# Side-chain replacements in a nanobody against a mouse Ly6/PLAUR protein

Target, mouse phospholipase A2 inhibitor and Ly6/PLAUR domain-containing protein: CPLTCEVCKGSGHTCSGKMKTCEDGKDACVVLVSESSTKGRKSVNTFKACMKYKDCYSGFVSTTMTPSDYMVSNAHCCQSDGCNSGSVPPPLNNRTENGLMCPSCIAPFQETCPGTQAARCVGRETHCIYFAGNVQAGIIHTKFATRGCATESACHTKAGAEVPSAFYLYFLRRADCLPAPYPPGRGE

Starting nanobody (VHH): EVQLVESGGGVVQPGGSLRLSCAASGFIGYVLAEYWYRQAAGIERELIASIIYDGTTNYADSVKGRFTISRDNSENTMYLQMNSLRAEDTGLYYCVKIYFFIPGRVEVYEVWGQGTLVTVSS

The predicted pose of the binder on its target:
């Protein structure tokens, strides 16, 4: 029997929508709340969708590229009809620097990202990520690449992952995730 | 809290020209695409011109050769030059910008202006 999930998107910490039968191969429901900043513009979004269980992570994720460019999220993944109908708690956004650093860059419309800047990791961000892939937005196809700090939970996302969004679908071609080194020049 | 404000609409005789502007106020993100739509009374909203992130433009057949979309990235403003206007060009003209956000995961959102009225009559 095909799985049925609630599907919606919205500003804020909740959304409601219709139940939809999932396409072949999508064997999970997700509900995700994110709190993000882009060039200092903050937003809160929720979405609910069908997705592949192997690509779905339940829990907290945090990523930081600059002090003004970051995202934190909580998600719940489940595999029974309508199981994503509720909400998840808002993610805790701890911006306290933890002493770790990663190469950093944001490269819209490009396949690669040189990482010539450094991100100062915050909270539980103990890993460095390098994500790159394709975005399909209607008839528009483009690329992105980004590097920065992330929680270890971000390493669940692998190359080949298909990530749904409200209007858009994107595909990761690169999903490197490695423990962050201590900054050079620290004694002891 | 990004707002788009269209300007340049008005009343013009057939054969005349108008230049519409679309200015964004507030925080400006990474722009994926920019569009002009129009809506005449009793008709569905029609996409008439687009310019995407790499500068590629596209036009509806009904306006091709008469309308030109352009932008000034230094002023974060998009334009629609409308020449050889006809009565059937009368309608409410909307600008749309598609913004692109990428820390950690990609998100995209679209912003619509409130529209500017163009009336072509003698």
């Amino acid at each position: 029997c095909p799985l049925t999930c609630e599907v919606c998107k919205g500003s804020g910490h909740t959304c409601s929508g219709k139940m939809k039968t999932c396409e072949d191969g999508k064997d999970a429901c997700v509900v995700l709340v994110s709190e993000s900043s882009t060039k200092g513009r903050k937003s809160v979004n929720t979405f609910k969708a069908c997705m592949k269980y192997k690509d779905c992570y339940s829990g907290f994720v945090s990523t930081t590229m600059t002090p003004s460019d970051y995202m934190v999220s909580n998600a719940h993944c489940c595999q029974s009809d309508g199981c994503n109908s509720g909400s998840v708690p808002p993610p805790l956004n701890n911006r306290t620097e933890n002493g770790l650093m990663c190469p950093s860059c944001i490269a819209p419309f490009q396949e690669t990202c040189p990482g010539t800047q450094a991100a100062r990791c915050v909270g539980r961000e103990t890993h460095c990520i390098y994500f790159a892939g394709n975005v399909q937005a209607g008839i528009i196809h483009t690329k992105f690449a980004t590097r920065g700090c992330a929680t270890e939970s971000a390493c669940h996302t692998k190359a080949g992952a298909e990530v749904p969004s409200a209007f858009y679908l994107y595909f990761l071609r690169r999903a490197d995730c490695l423990p962050a080194p201590y900054p050079p020049g620290r004694g002891e | 809290e990004v707002q788009l404000v269209e300007s340049g609409g008005g009343v013009v005789q057939p054969g005349g020209s108008l230049r519409l502007s679309c200015a964004a106020s507030g925080f400006i993100g990474y722009v994926l695409a920019e569009y002009w739509y129009r809506q005449a009374a009793g008709i569905e909203r029609e996409l008439i011109a687009s310019i995407i992130y790499d500068g590629t433009t596209n036009y509806a057949d009904s306006v091709k050769g008469r309308f030109t979309i352009s932008r000034d990235n230094s002023e974060n403003t998009m334009y629609l030059q409308m020449n050889s206007l006809r009565a059937e060009d009368t309608g409410l003209y909307y600008c749309v910008k598609i913004y692109f956000f990428i820390p950690g995961r990609v998100e995209v959102y679209e912003v619509w202006g409130q529209g500017t009225l163009v009336t072509v009559s003698s």

The site consists mostly of target strands. The binder's CDR3 spans a nonpolar surface (target M71, I106, P108, V135, F144) and a polar stretch (target S34 to T38). CDR1 reaches target T38, P108 and I140, while CDR2 meets target F109 and I140 to T142.

All structures and effects on binding described here are computed, not measured. Numbering is sequential along each chain and follows no antibody scheme. Each round makes replacements in the parent sequence, the best binder so far.

## Round 1

I98L, F100L and E107D alter CDR3. I98 grazes target Y168, F100 rests on target P108, F109, V135 and F144, and E107 touches target M71 and hydrogen-bonds to S34.

The variant is predicted to bind more tightly and becomes the parent sequence. D107 forms a salt bridge with target K9 and a hydrogen bond to Y168. L100 retains target F109 and V135, and L98 skims target A137 and I140. The charge pair may help, but no replacement is tested alone.

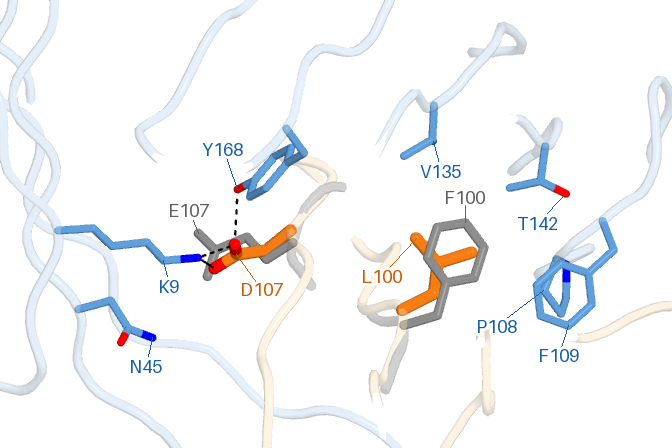
F100L and E107D near target K9, F109, V135 and Y168, with old side chains gray, new ones orange and target residues blue. Each close-up shows one of several predicted models, with close polar atoms joined by dashes; the text counts only contacts that most of the models share.

## Round 2

Y53L, I102Y and D107Q are combined. In CDR2, Y53 touches target F109 and I140 and hydrogen-bonds to T142 and the H141 backbone. I102 sits against target I106, P108, F144 and T146, and D107 pairs with target K9.

The predicted effect is strongly negative, and the parent sequence stays. No reliable complex emerges. Tyrosine may be too large for the space I102 fills, although lost polar bonds could also matter.

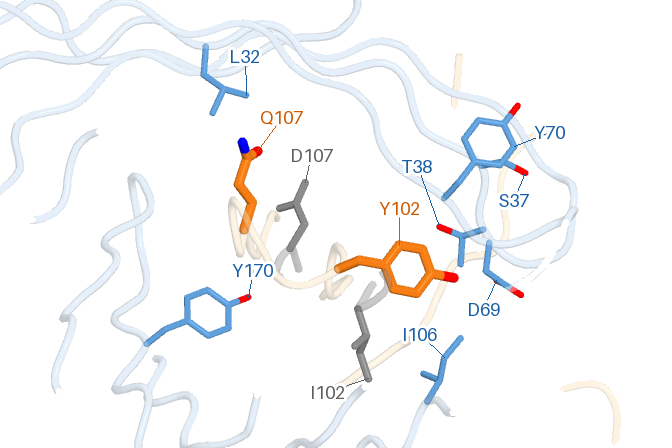
I102Y and D107Q with target T38, D69, Y70 and I106.

## Round 3

This round makes I28D in CDR1, R105Q and D107V. I28 brushes target K39, R105 lies against target F47 and M71, and D107 bonds to target K9 and Y168.

Predicted binding is essentially unchanged, so nothing is kept. D28 remains peripheral, Q105 retains target M71, and V107 makes only faint contact. The salt bridge appears dispensable in this combination.

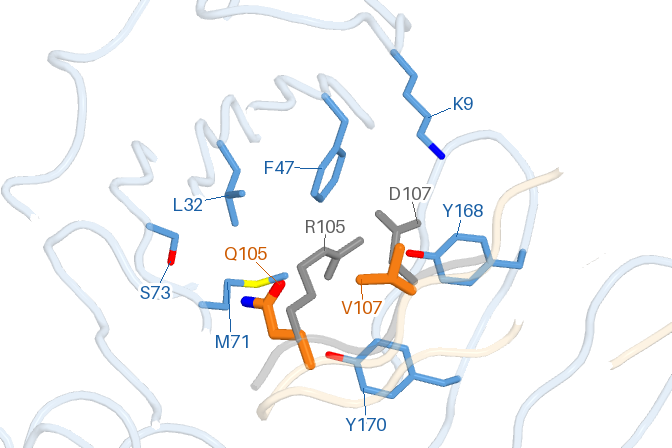
R105Q and D107V with target K9, F47, M71 and Y168.

## Round 4

Y30R and A33Q change CDR1. Y30 contacts target T38, K39, I106 and P108, while A33 just reaches target I140.

The pair is expected to reduce affinity greatly and is dropped. The binder's placement becomes uncertain. Arginine may suit the nonpolar patch and nearby target K39 poorly, or glutamine may crowd the space around alanine.

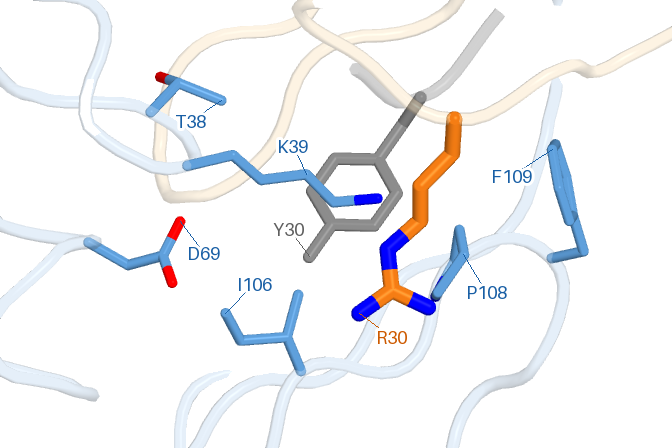
Y30R with target T38, K39, I106 and P108.

## Round 5

I28G removes a side chain that skims target K39, and Y109F alters a CDR3 residue without a steady partner.

The predicted effect is neutral, and the parent sequence stands. Binder F109 now leans on target R41, which G28 grazes, while binder Y30 loses target K39. Neither original side chain seems essential here.

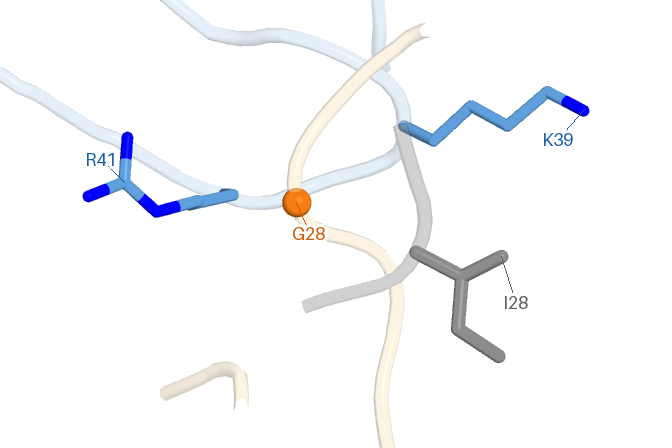
I28G beside target K39 and R41.

## Round 6

V106I, D107W and V108L enlarge consecutive CDR3 residues. V106 touches target F144 and Y170, D107 bonds to target K9 and Y168, and V108 meets target A137 and Y168.

Affinity is expected to stay about the same, and none is retained. W107 hydrogen-bonds to target S34 and covers N45, F47 and M71, while binder I106 and L108 reach target V135. Added packing may offset the lost salt bridge.

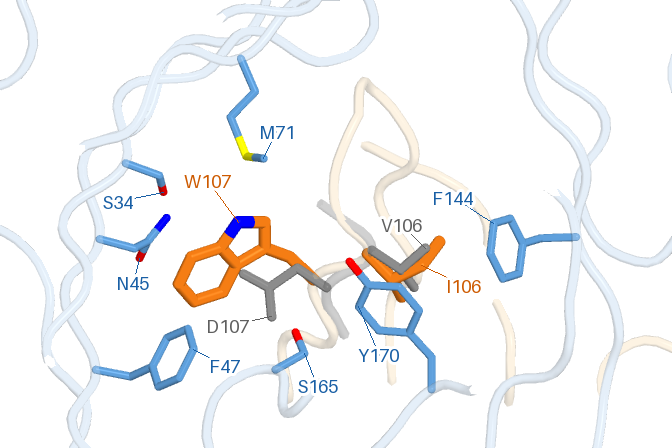
D107W and V106I with target S34, F47, M71 and F144.

## Round 7

V31W, Y53T and G104S span all three CDRs. V31 lightly touches target F109, Y53 bonds to target H141 and T142, and G104 has a backbone hydrogen bond with target T63.

This variant is predicted to bind far more weakly and is discarded. Without a dependable model, the cause is unclear. Tryptophan may clash, threonine may fall short of the target, or serine may disfavor a turn that glycine allows.

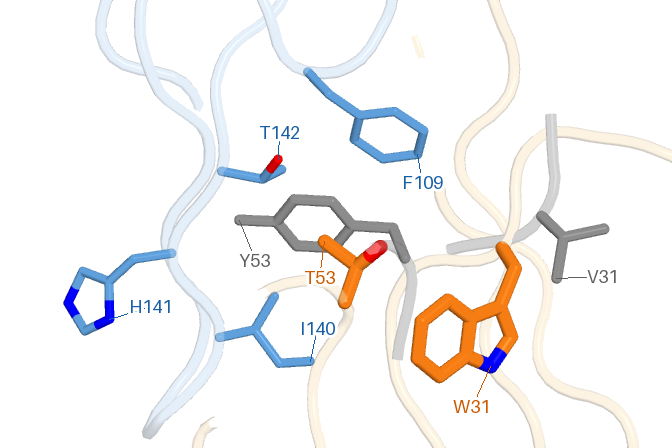
Y53T and V31W with target F109, I140, H141 and T142.

## Round 8

P103L alone replaces a CDR3 proline resting on target D69 and Y70.

It is expected to enhance affinity and enters the parent sequence. L103 keeps both contacts, adds target M71 and forms a backbone hydrogen bond with target T63. Proline lacks an amide hydrogen and restricts the backbone, so the gain may come from the main chain, the added packing, or both.

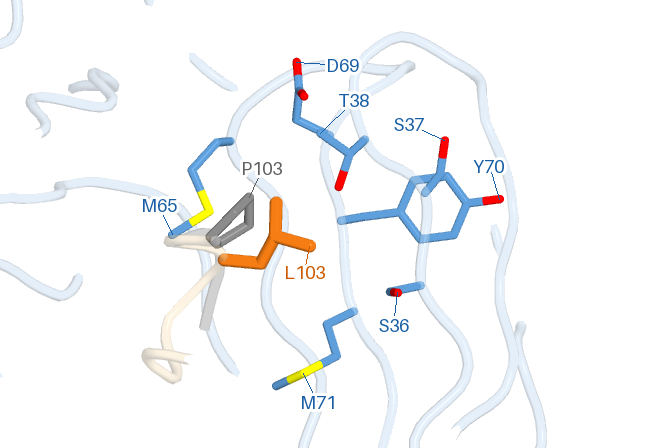
P103L with target D69, Y70 and M71.

## Round 9

L103S puts a small polar residue where leucine contacts target D69, Y70 and M71.

Predicted affinity hardly moves, and leucine stays. S103 lies against target Y70 alone but preserves the bond to T63. This suggests that the backbone matters more here than side-chain bulk.

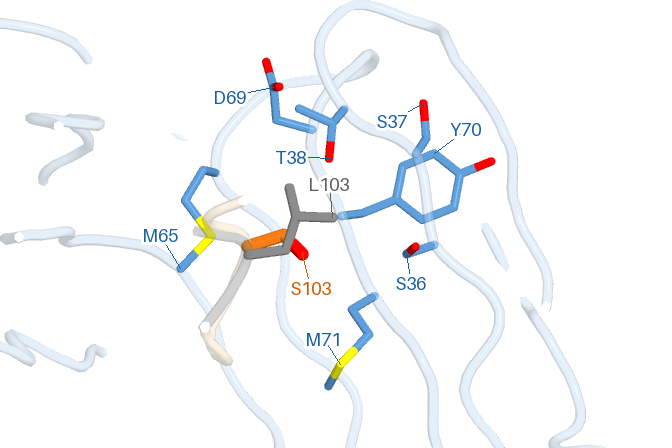
L103S with target D69, Y70 and M71.

## Round 10

V31T and L32M modify CDR1, where V31 grazes target F109 and binder L32 touches target I140 and T142.

The predicted effect is slightly positive, and both are carried forward. T31 remains marginal, whereas M32 contacts target F109, V135 and I140. Flexible methionine may fit this hydrophobic patch better, although its contribution is not isolated.

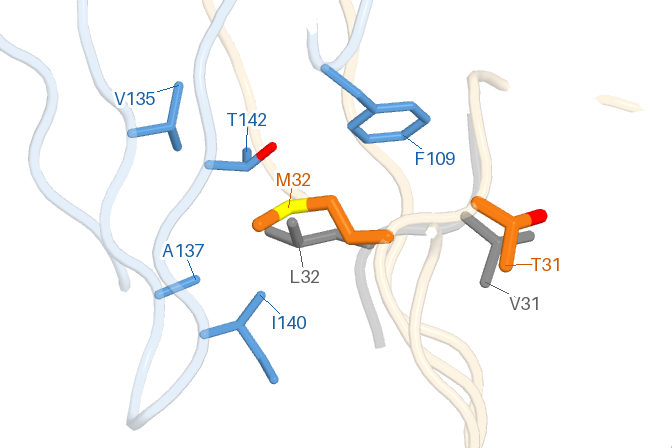
L32M and V31T with target F109, V135, I140 and T142.

## Round 11

N58K changes a CDR2 residue with no lasting target contact, and F101R replaces a CDR3 ring lying on target T38.

The variant is predicted to bind slightly more tightly and becomes the parent sequence. R101 keeps target T38 and hydrogen-bonds to S36 and S43, while K58 still lacks a partner. Arginine plausibly suits these hydroxyl groups, though an indirect effect of K58 remains possible.

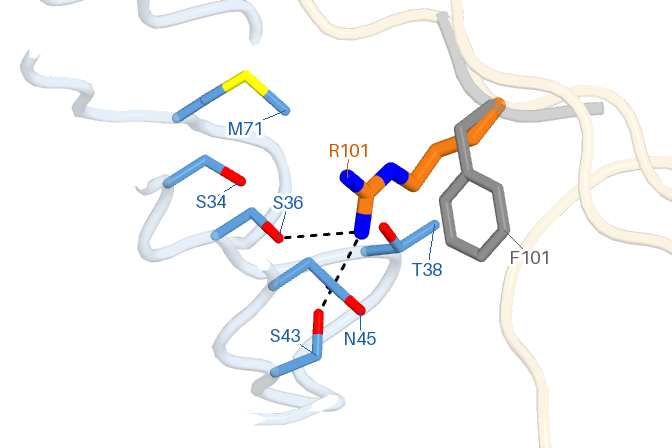
F101R with target S36, T38 and S43.

## Round 12

I28S and M32Y come together. I28 now brushes target T38, and M32 lies on target F109, V135 and I140.

No appreciable change in affinity is predicted, and neither is adopted. S28 hydrogen-bonds to the target T38 backbone, and Y32 trades target V135 for T142. Binder F27 loses target T38 and K39, perhaps cancelling any gain.

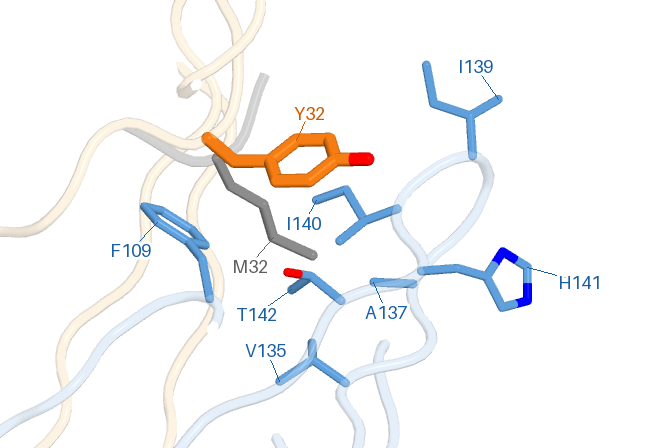
M32Y with target F109, V135, I140 and T142.

## Round 13

The replacements are M32L, R105Y and Y109F. M32 occupies its hydrophobic patch, R105 touches target F47 and M71, and Y109 now meets target K9 and N45.

The predicted effect is neutral, leaving the parent sequence in place. Y105 contacts target V61, M71 and F131 and hydrogen-bonds to T157. Binder L32 returns to target I140 and T142, and binder F109 makes only light contact. Gains and losses may balance.

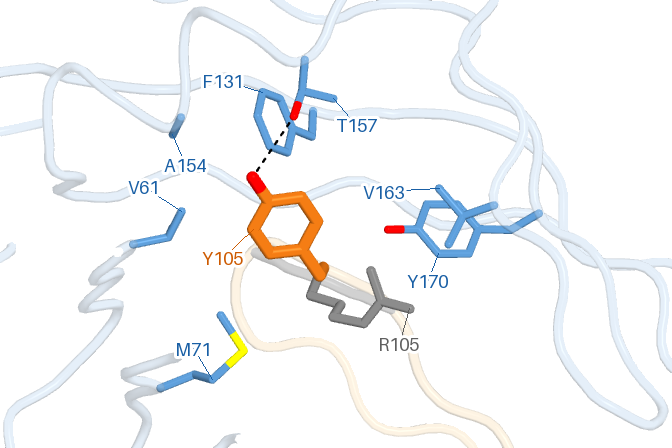
R105Y with target V61, M71, F131 and T157.

## Round 14

Y53L, L103V and Y109L shrink three side chains. Y53 bonds to target H141 and T142, L103 covers target D69 to M71, and Y109 touches target K9 and N45.

The variant is predicted to bind about as tightly and is not kept. L53 retains only target F109, V103 reproduces leucine's contacts, and L109 skims target K9. The Y53 hydrogen bonds seem dispensable here, which makes Y53L a less likely cause of the loss in round 2.

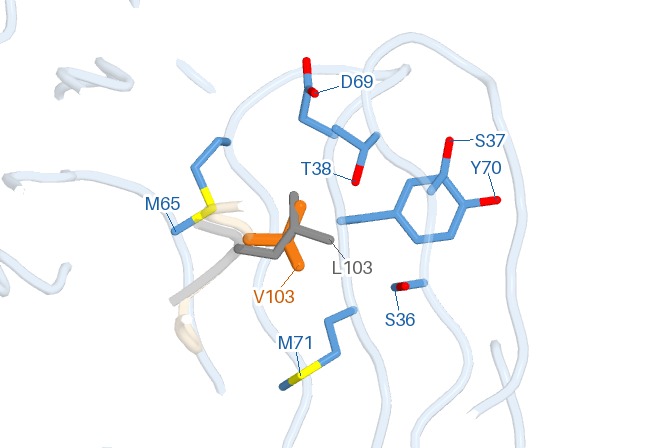
L103V with target D69, Y70 and M71.

## Round 15

R105Q, now alone, shortens the side chain lying along target F47 and M71.

It is expected to reduce affinity, so arginine stays. Q105 keeps target M71 and hydrogen-bonds to S73 but loses F47, and some CDR1 contacts also lapse. Reduced nonpolar coverage may be responsible. Round 3 showed no net penalty with a different parent sequence and accompanying replacements, so the cost may be masked or depend on context.

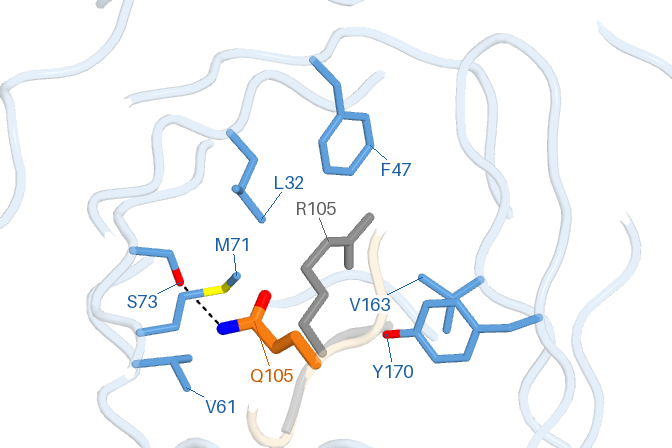
R105Q with target F47, M71 and S73.

## Round 16

F27S removes a CDR1 ring from target T38 and K39, while R105F replaces the arginine on target F47 and M71.

Predicted binding is comparable, and the parent sequence is retained. S27 makes only glancing contacts, and F105 lies against target M71, F131 and T157. An aromatic ring may make up for losing target F47 by covering other nonpolar surface.

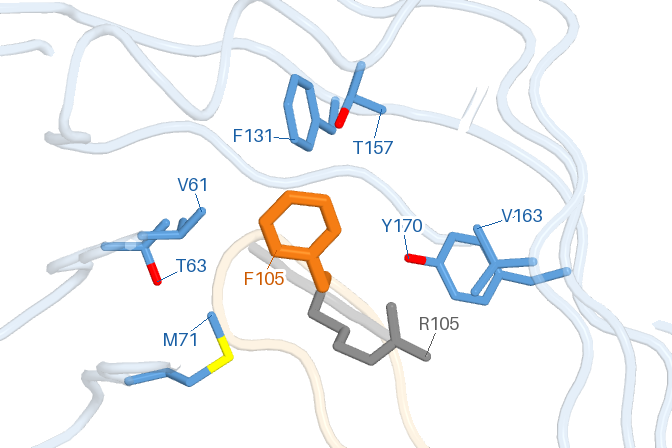
R105F with target M71, F131 and T157.

## Round 17

I28T accompanies M32L and R105Y. I28 grazes target T38, M32 touches target F109, V135 and I140, and R105 meets target F47 and M71.

Little effect on affinity is expected, and none is carried forward. T28 bonds to the target T38 backbone, binder L32 contacts target I140 and T142, and Y105 again bonds to target T157. As in round 12, binder F27 loses its contacts, suggesting that positions 27 and 28 compete for one surface.

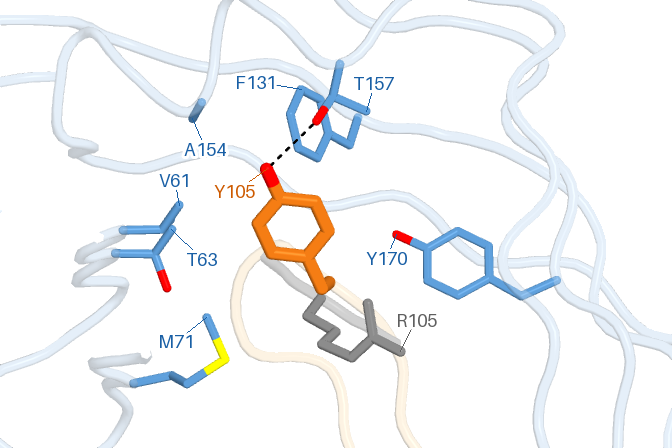
R105Y with target V61, F131, T157 and Y170.

## Round 18

M32L and L103P restore two starting residues. M32 contacts target F109, V135 and I140, and L103 covers target D69 to M71 and bonds to T63.

The variant is predicted to bind more weakly and is set aside. Binder L32 shifts to target I140 and T142. P103 touches target M65, D69 and Y70 but lacks the T63 bond. Proline is the likelier cause, given round 8 and the neutral combinations containing M32L.

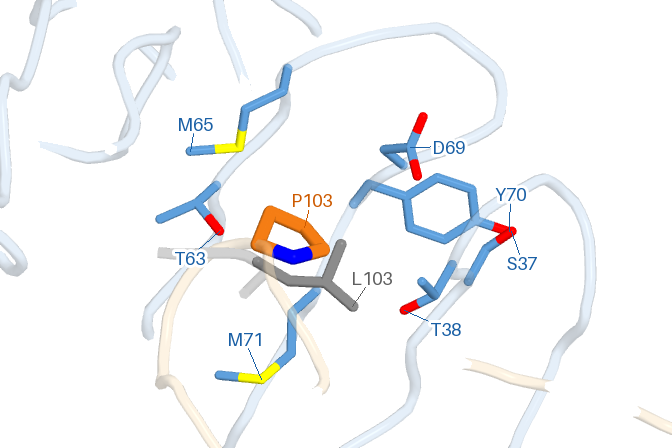
L103P with target T63, M65, D69 and Y70.

## Round 19

Y30F, L100Q and I102W alter residues surrounding target P108. Y30 also touches target I106 and F109, L100 meets target F109 and V135, and I102 contacts target I106, F144 and T146.

The predicted effect is strongly negative, and the parent sequence stands. The binder cannot be placed reliably. Tryptophan may overfill the site, glutamine may bury a polar group, or the tyrosine hydroxyl may matter; these causes cannot be separated.

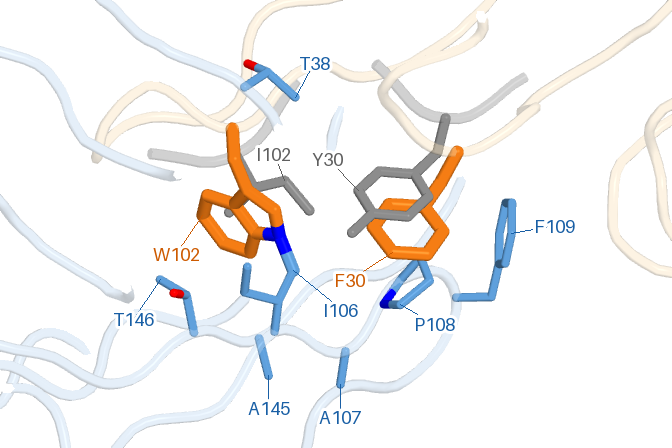
I102W and Y30F with target I106, P108, F109 and T146.

## The resulting design and the target's preferences

The best sequence, from round 11: EVQLVESGGGVVQPGGSLRLSCAASGFIGYTMAEYWYRQAAGIERELIASIIYDGTTKYADSVKGRFTISRDNSENTMYLQMNSLRAEDTGLYYCVKLYLRILGRVDVYEVWGQGTLVTVSS

It carries V31T, L32M, N58K, I98L, F100L, F101R, P103L and E107D. It is predicted to bind far more tightly than the starting nanobody, with a confidently modelled interface.

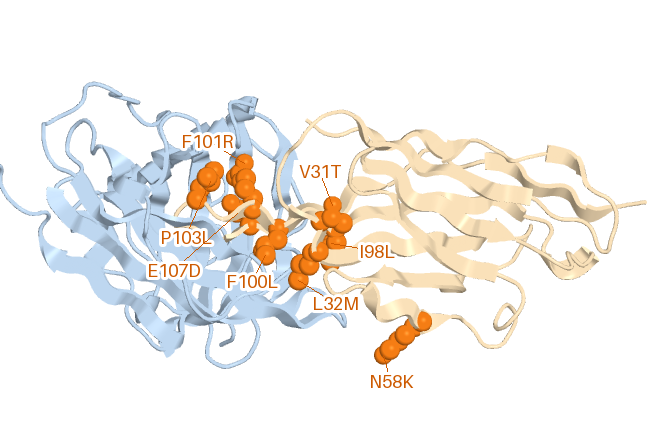
The final complex, with the target pale blue, the binder pale orange and side chains that differ from the start as orange spheres.

The predictions favor a hydrophobic center, with binder Y30, L100 and I102 around target P108, supported by binder M32 and V106 on neighboring nonpolar surface. At binder position 103, they favor a backbone that bonds to target T63, which leucine, serine and valine all provide. Arginine at binder 101 appears to suit target S36 and S43, and binder 105 accepts arginine or an aromatic ring against target M71. Binder positions 28, 32, 107 and 109 tolerate varied side chains.

The predictions argue against proline at binder 103 and against glutamine as a lone replacement at 105. They also disfavor combinations that put a large aromatic at binder 31 or 102, or that replace Y30, although no single replacement can be blamed for those losses.